Fitting a nanobody to an acidic loop and a hydrophobic patch

A surface that places carboxylates beside hydrophobic side chains poses a double problem. Its charged groups need polar partners to make up for displaced water, while its nonpolar groups need close packing. The site considered here, on a DUF6894 domain-containing protein from Methylobacterium, combined an acidic loop with isoleucines and methionines from nearby strands and helices.

Target sequence: MPRFFIDTDDSAHVIIDEDGAEYRDLASAEDMAMRTLPEMAQSRHPARNWREISATVRDEAGVIRFRASLALTVERVRLDRNAPEKAAA

Starting nanobody: QVQLQESGGGLVQAGGSLRLSCATSTHLLYLRAVAWFRQAPGKEREFVAVLRRLGDRTDYANSVKNRFTISRDNAKNTVYLQMNSLKPEDTAVYYCAAASRGSGFDRASDFDNWGQGTQVTVSS

Computed backbone of the complex, before any changes:
Amino acid sequence: MPRFFIDTDDSAHVIIDEDGAEYRDLASAEDMAMRTLPEMAQSRHPARNWREISATVRDEAGVIRFRASLALTVERVRLDRNAPEKAAA
Amino acid sequence: QVQLQESGGGLVQAGGSLRLSCATSTHLLYLRAVAWFRQAPGKEREFVAVLRRLGDRTDYANSVKNRFTISRDNAKNTVYLQMNSLKPEDTAVYYCAAASRGSGFDRASDFDNWGQGTQVTVSS
């Protein structure tokens, strides 16, 4: 079975997979990489500003074969607390 | 540094079960591996089980395969060791260990953070 290495980056920490694991094929390693993204996202509070998390699959030659990412975009909507006036008809 | 706190040890009759817990001070996905080791009186510390970060890849010592299960709960930053069909030979202090770097994770020297240990005693 081919061996692949899955590295992760959550904008604060980069973790290089030095051991790797054997997978049936590249598609199986891609599936594992995509499945780790929700787990990484659960560890981060969603109220923070923009951030990105990613997982990258490398083969035994060190060649990047697949990358997946999630990006969080936050918009805080301002309410006009000091201008209660209504437009006159 | 990662701090680790074991709990759940105690006295149990042969054939019984215990679940050990290892609470960590950091999110488990920042650790490359979390493992359990044990040390009986007069013996060297021995590997029991490891859970590697991605895909919950696990390995077990031959003496505990099919009886012990390592698992995790990311929301609680906690790793568990479910110990079933306990034998007097399982009596030991059980240590939780975590690795933030390196590879392999089947030897005590692969781990850079350790808990204080919890006693498990299995009576015959």

All structures and binding outcomes were computational estimates, and none was measured. Numbering runs sequentially along each chain and follows no antibody scheme. Each mutant was made from the template, meaning the best design so far. Replacements always refer to the binder, and the target's residues are labelled as such.

The first mutant was L31Y/R53W/G104V. In CDR1, L31 had no steady contact. R53 in CDR2 hydrogen-bonded to target T8 and lay against target I15, and the backbone of G104 in CDR3 bonded to target D19. With these replacements applied, contact with the target was expected to weaken. No reliable pose emerged, so the loss of the arginine's hydrogen bond was only one possible cause.

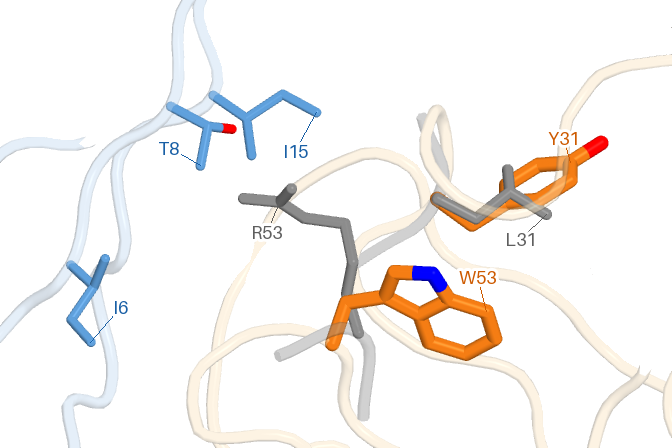
R53W and L31Y on the earlier pose near target I6, T8 and I15, with old side chains gray, new ones orange and target residues blue. These views use one predicted model apiece and draw its polar contacts as dashes; the discussion ignores those that don't recur across predictions.

Y30S/L54A/F105S shortened three side chains. Y30 in CDR1 had hydrogen-bonded to target D10 and touched target H13, L54 in CDR2 had rested on target I6, and F105 in CDR3 had grazed target D19. Carrying these replacements, the binder formed a weaker predicted interaction than the template. Its placement was uncertain, but smaller side chains plausibly buried less surface.

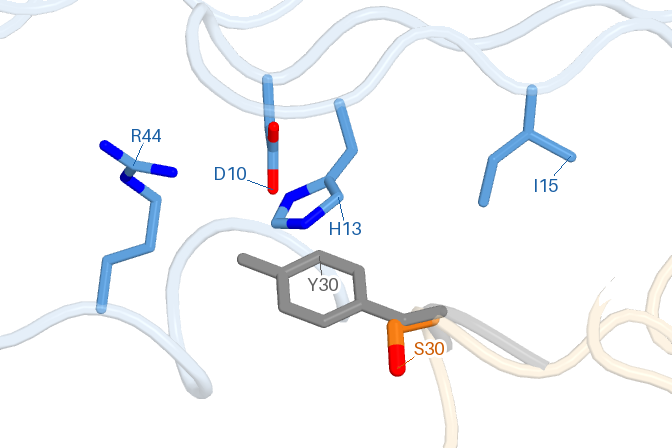
Y30S on the earlier pose near target D10, H13 and I15.

In R32D/L54V/S103A, the CDR1 arginine had bonded to the backbone of target I16 and formed a salt bridge with target E18. L54 had touched target I6, and S103 in CDR3 target D19. The replacements made the binder a poorer partner in the prediction. No dependable structure resulted, although an aspartate facing the acidic loop would probably be repelled.

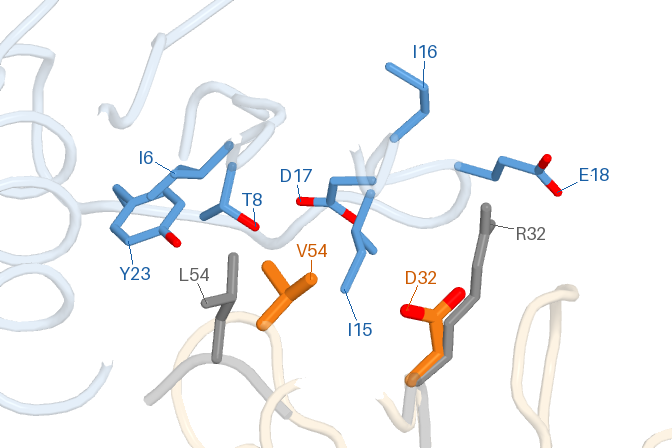
L54V and R32D on the earlier pose near target I6, I16 and E18.

L29Q/Y30R/G102H altered the CDR1 leucine lying against target E39 and M40, the tyrosine bonded to target D10, and a CDR3 glycine at the edge of target E18. The combination weakened predicted binding. The pose was unresolved, and the cost could not be assigned to any one replacement.

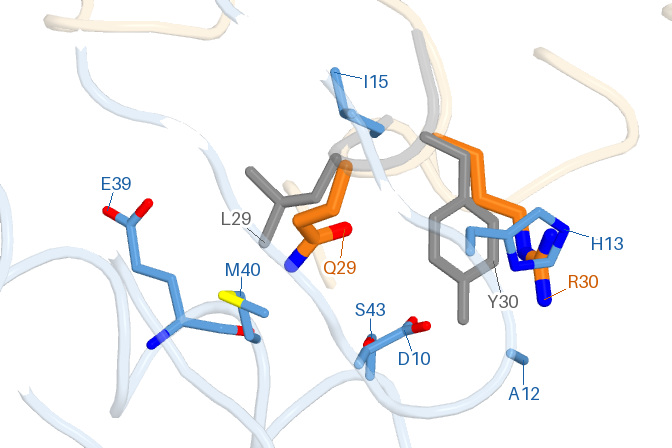
Y30R and L29Q on the earlier pose near target D10, H13, E39 and M40.

Next came L29P/S103R/F105H. L29 had lain on target E39 and M40, while S103 and, marginally, F105 had met target D19. When modelled, this mutant appeared to enhance binding greatly, and it became the template. P29 kept the leucine's contacts, H105 remained peripheral, and Y30 reached target M40. R103 formed a salt bridge with target E18 and hydrogen-bonded to its backbone. Charge pairing and a proline-stiffened CDR1 may both have helped, but neither was tested alone.

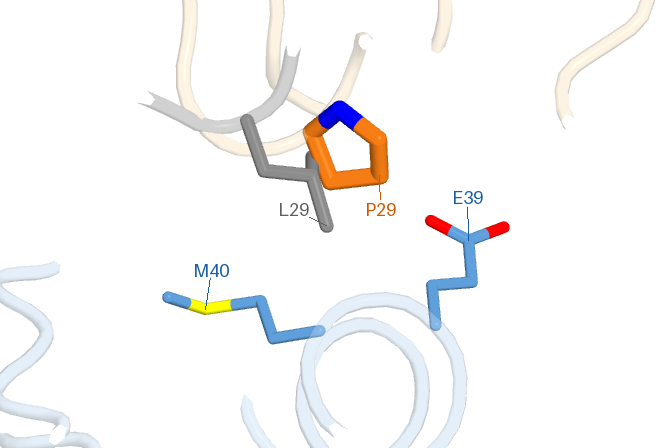
L29P beside target E39 and M40.

P29L/R57K/F111N replaced the proline on target E39 and M40, along with R57 in CDR2, which bonded to the backbone of target G20 and touched target A21. F111 in CDR3 had no lasting contact. With these replacements applied, the interaction was expected to weaken sharply. No convincing pose was found. Lysine keeps arginine's charge but not its hydrogen-bonding geometry, and the loss of F111 might have disturbed the binder's own packing.

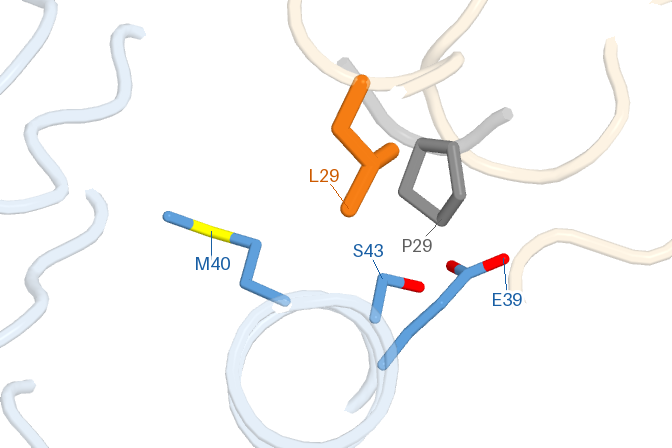
P29L beside target E39, M40 and S43.

G55K/R57L/H105Y changed the same arginine and two peripheral residues, G55 in CDR2 near target M32 and H105 near target D19. The resulting binder formed a far weaker computed interaction than the template and could not be placed reliably. Leucine cannot make a side-chain hydrogen bond, and replacing glycine may have strained CDR2.

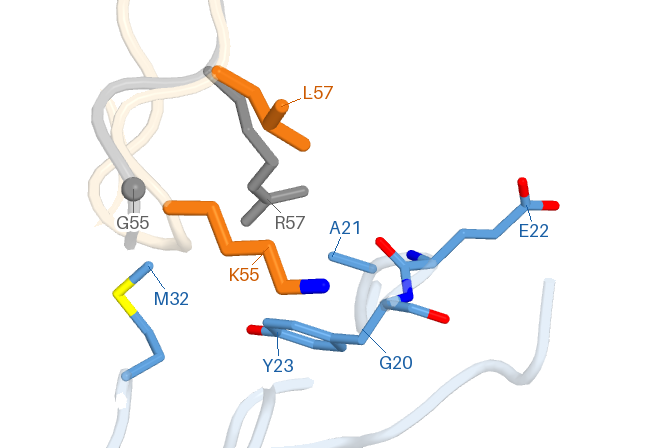
R57L and G55K on the earlier pose near target G20, A21 and M32.

P29L/L54I/R103S restored two starting residues, replacing the proline on target E39 and M40 and the arginine paired with target E18. It also altered L54, which by then touched target I6 and T36. By prediction, the binder bound about as well as before, and the template was kept. L29 took over the proline's contacts, I54 touched target I6, and S103 lay against target E18 and D19. H105 gained a hydrogen bond to target D19, perhaps offsetting the lost salt bridge and the approach of binder D56 to the like-charged target E39. P29 and R103 thus seemed dispensable in this setting.

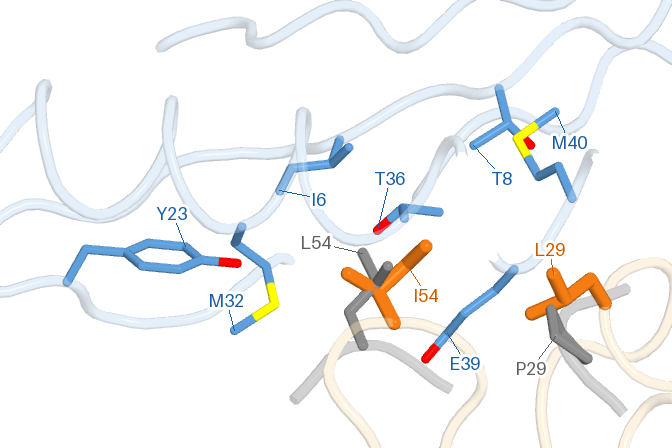
L54I and P29L near target I6, T36, E39 and M40.

L54A/R57E trimmed the leucine on target I6 and T36 and reversed the charge beside target G20 and A21. The pair greatly weakened predicted binding. The binder adopted a different pose, in which neither new residue held a steady contact. Lost hydrophobic packing and an added negative charge near the acidic loop were both plausible causes.

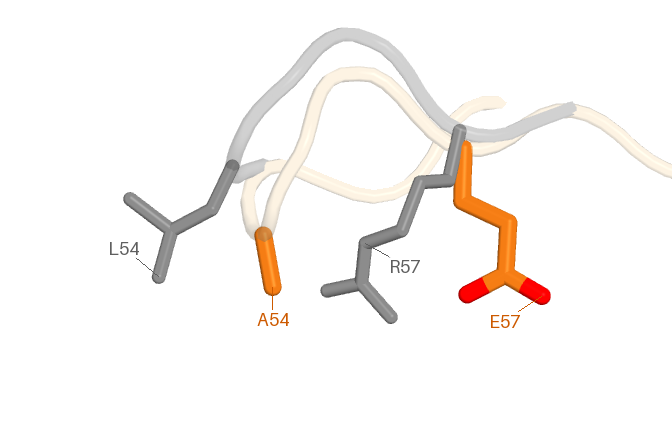
L54A and R57E, with the old binder laid onto the new pose and no target residue near enough to draw.

R32H/G55L/G102F exchanged the arginine that engaged target I16 and E18 and enlarged the glycines skirting target M32 and E18. As modelled, it appeared to impair binding severely, leaving no trustworthy pose. The shorter, mostly neutral histidine may have missed the loop, or the bulky replacements may not have fitted.

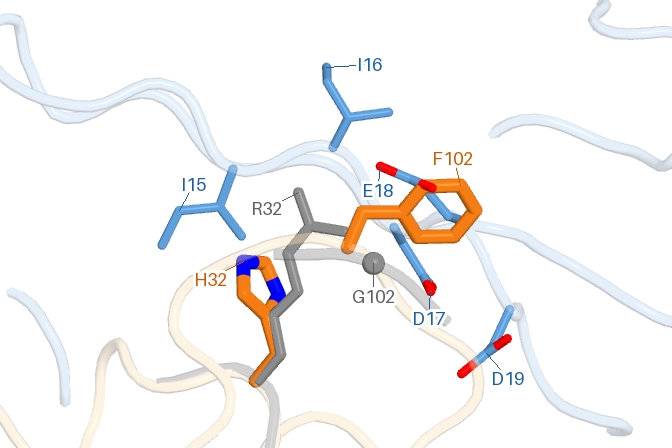
R32H and G102F on the earlier pose near target I16, E18 and D19.

P29L/R103P again replaced the proline on target E39 and M40 and the arginine paired with target E18. With both applied, contact was expected to weaken greatly, and the pose was undetermined. Since P29L had been tolerated alongside L54I/R103S, suspicion fell on P103, whose ring restricts the backbone and could have distorted CDR3.

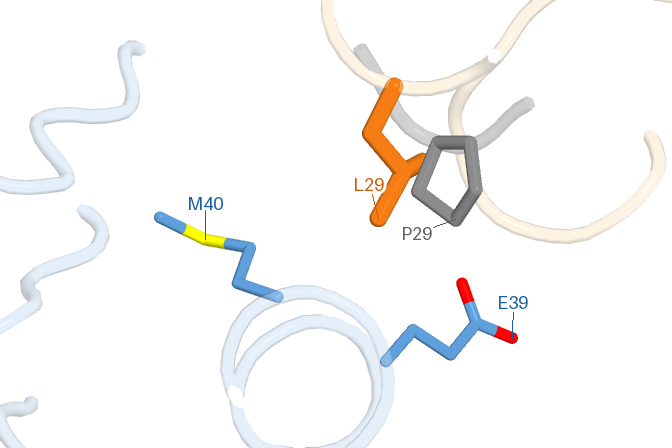
P29L beside target E39 and M40.

Y30L/G102Y/G104S removed a tyrosine that bonded to target D10 and touched target I15 and M40, together with the glycines facing target E18 and D19. Carrying it, the binder formed a much weaker predicted interaction than the template. Without a reliable structure, a lost hydrogen bond could not be distinguished from crowding in CDR3.

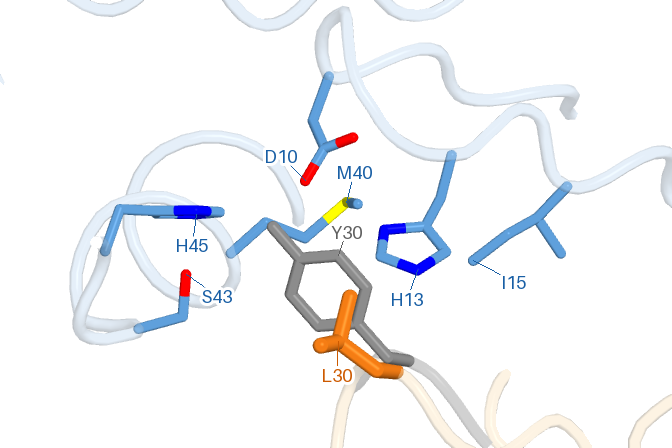
Y30L on the earlier pose near target D10, I15 and M40.

R32W/R52H replaced two arginines. R32 held the backbone of target I16 and the carboxylate of target E18. R52 in CDR2, originally paired with target D19, no longer had a steady partner. The replacements made the binder bind better in the model, and this mutant became the template. W32 lay against target I15, D17 and D19 and hydrogen-bonded to the last, while H52 made no steady contact. L54 reached target M32 and G102 gained a backbone bond with target E18, although R57 lost its contacts. The indole probably suited the loop by combining a broad face with a hydrogen-bond donor, but its effect was not isolated.

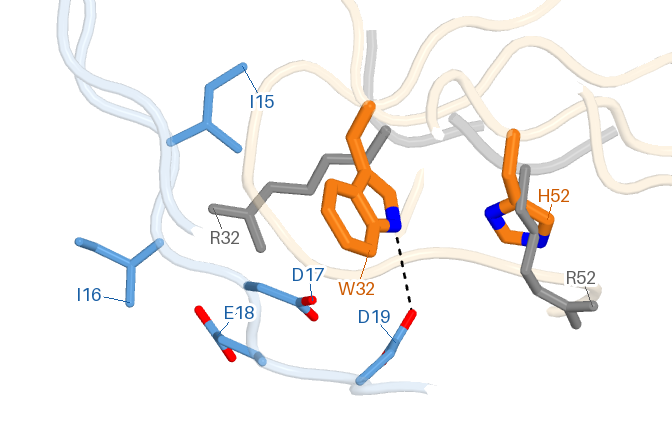
R32W and R52H with target I15, D17, E18 and D19.

W32Y/L54F/R101T changed that tryptophan, the leucine on target I6, M32 and T36, and a CDR3 arginine that brushed target I15. It improved predicted binding and was carried forward as the template. Y32 hydrogen-bonded to target D17 and still touched target D19, F54 met the same residues as the leucine, and T101 stayed marginal. The phenyl ring may have filled the hydrophobic patch more fully, and the tyrosine may have placed its donor better.

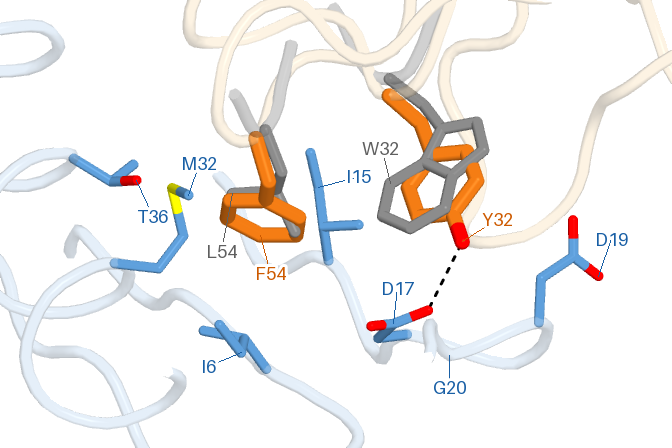
L54F and W32Y near target I6, D17, D19, M32 and T36.

Y32F/G104S removed the hydroxyl bonded to target D17 and added a side chain to the glycine bonded to target D19. Modelling suggested that it impaired binding greatly. F32 still touched target D17 but lost the hydrogen bond and the contact with target D19, whereas S104 kept its backbone bond. This pointed to the missing hydroxyl, although a cost from serine could not be excluded.

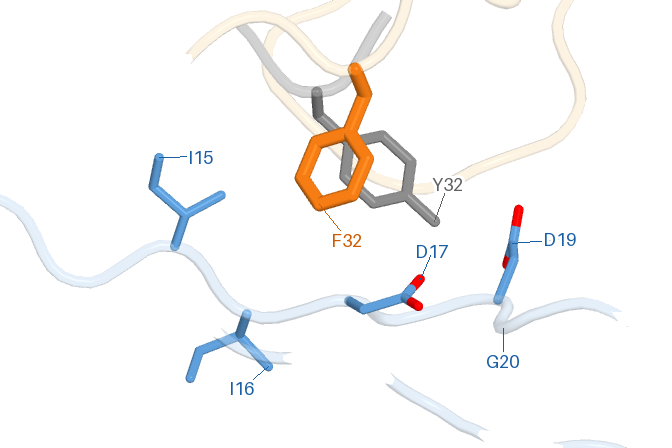
Y32F beside target I15, D17 and D19.

In Y30R/Y32L/R103Q, the old residues were all polar anchors: Y30 bonded to target D10 and R51, Y32 to target D17, and R103 paired with target E18. With the replacements applied, contact was expected to weaken markedly. No clear pose remained, perhaps because several anchors were changed together.

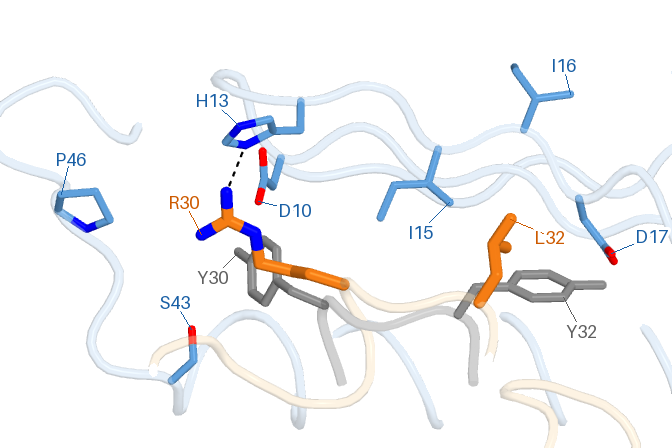
Y30R and Y32L near target D10, H13 and D17.

G55L/G104R enlarged the glycine near target M32 and the one bonded to target D19. The binder carrying it formed a far weaker computed interaction than the template. L55 touched target E39, R104 kept the backbone bond, and R103 lost its packing against target E18. These modest shifts did not explain so large a decline, which may have reflected backbone strain.

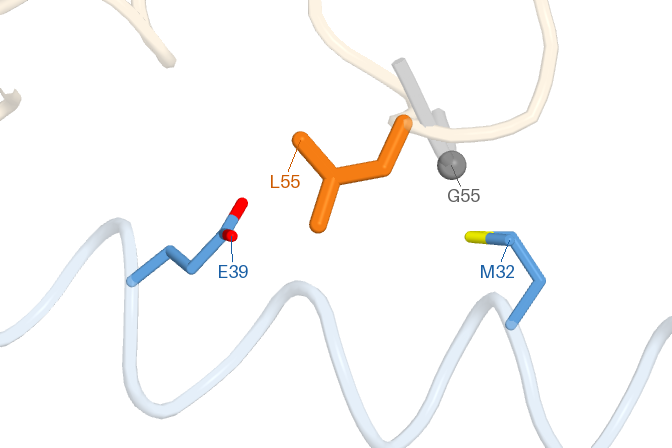
G55L beside target M32 and E39.

Y30L/Y32D/G55A replaced the tyrosines bonded to target D10, R51 and D17, and the glycine near target M32. It made the binder a much poorer predicted partner, with no dependable pose. Both aromatic donors were gone, and D32 probably faced repulsion from the acidic loop.

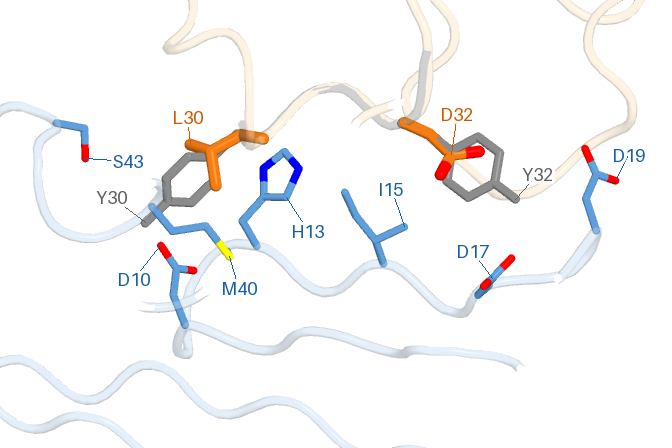
Y30L and Y32D on the earlier pose near target D10, D17, D19 and M40.

The best design overall therefore carried L29P/R32Y/R52H/L54F/R101T/S103R/F105H. It had a confidently modelled interface and was predicted to bind far better than the starting nanobody.

Final sequence: QVQLQESGGGLVQAGGSLRLSCATSTHLPYLYAVAWFRQAPGKEREFVAVLHRFGDRTDYANSVKNRFTISRDNAKNTVYLQMNSLKPEDTAVYYCAAASTGRGHDRASDFDNWGQGTQVTVSS

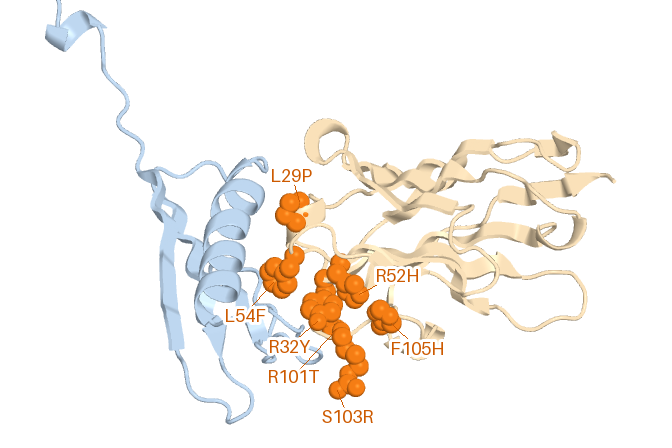
The final complex, with the target pale blue, the binder pale orange and side chains that differ from the start as orange spheres.

Taken together, the predictions favored aromatic hydrogen-bond donors in CDR1, with Y30 facing target D10 and R51, and tyrosine or tryptophan at position 32 facing target D17 and D19. They favored a large hydrophobic residue at position 54, over target I6, M32 and T36. Proline or leucine served at position 29, and arginine or serine at position 103, depending on the accompanying residues. Binder H27 and R72 on the target helix and R53 on target T8 completed the interface, though their importance was not separately tested. The predictions disfavored acidic replacements near the acidic loop, a smaller residue at position 54, and every mutant that replaced binder Y30, G55, G102 or G104. Because replacements always came in groups, each of these preferences remained an inference.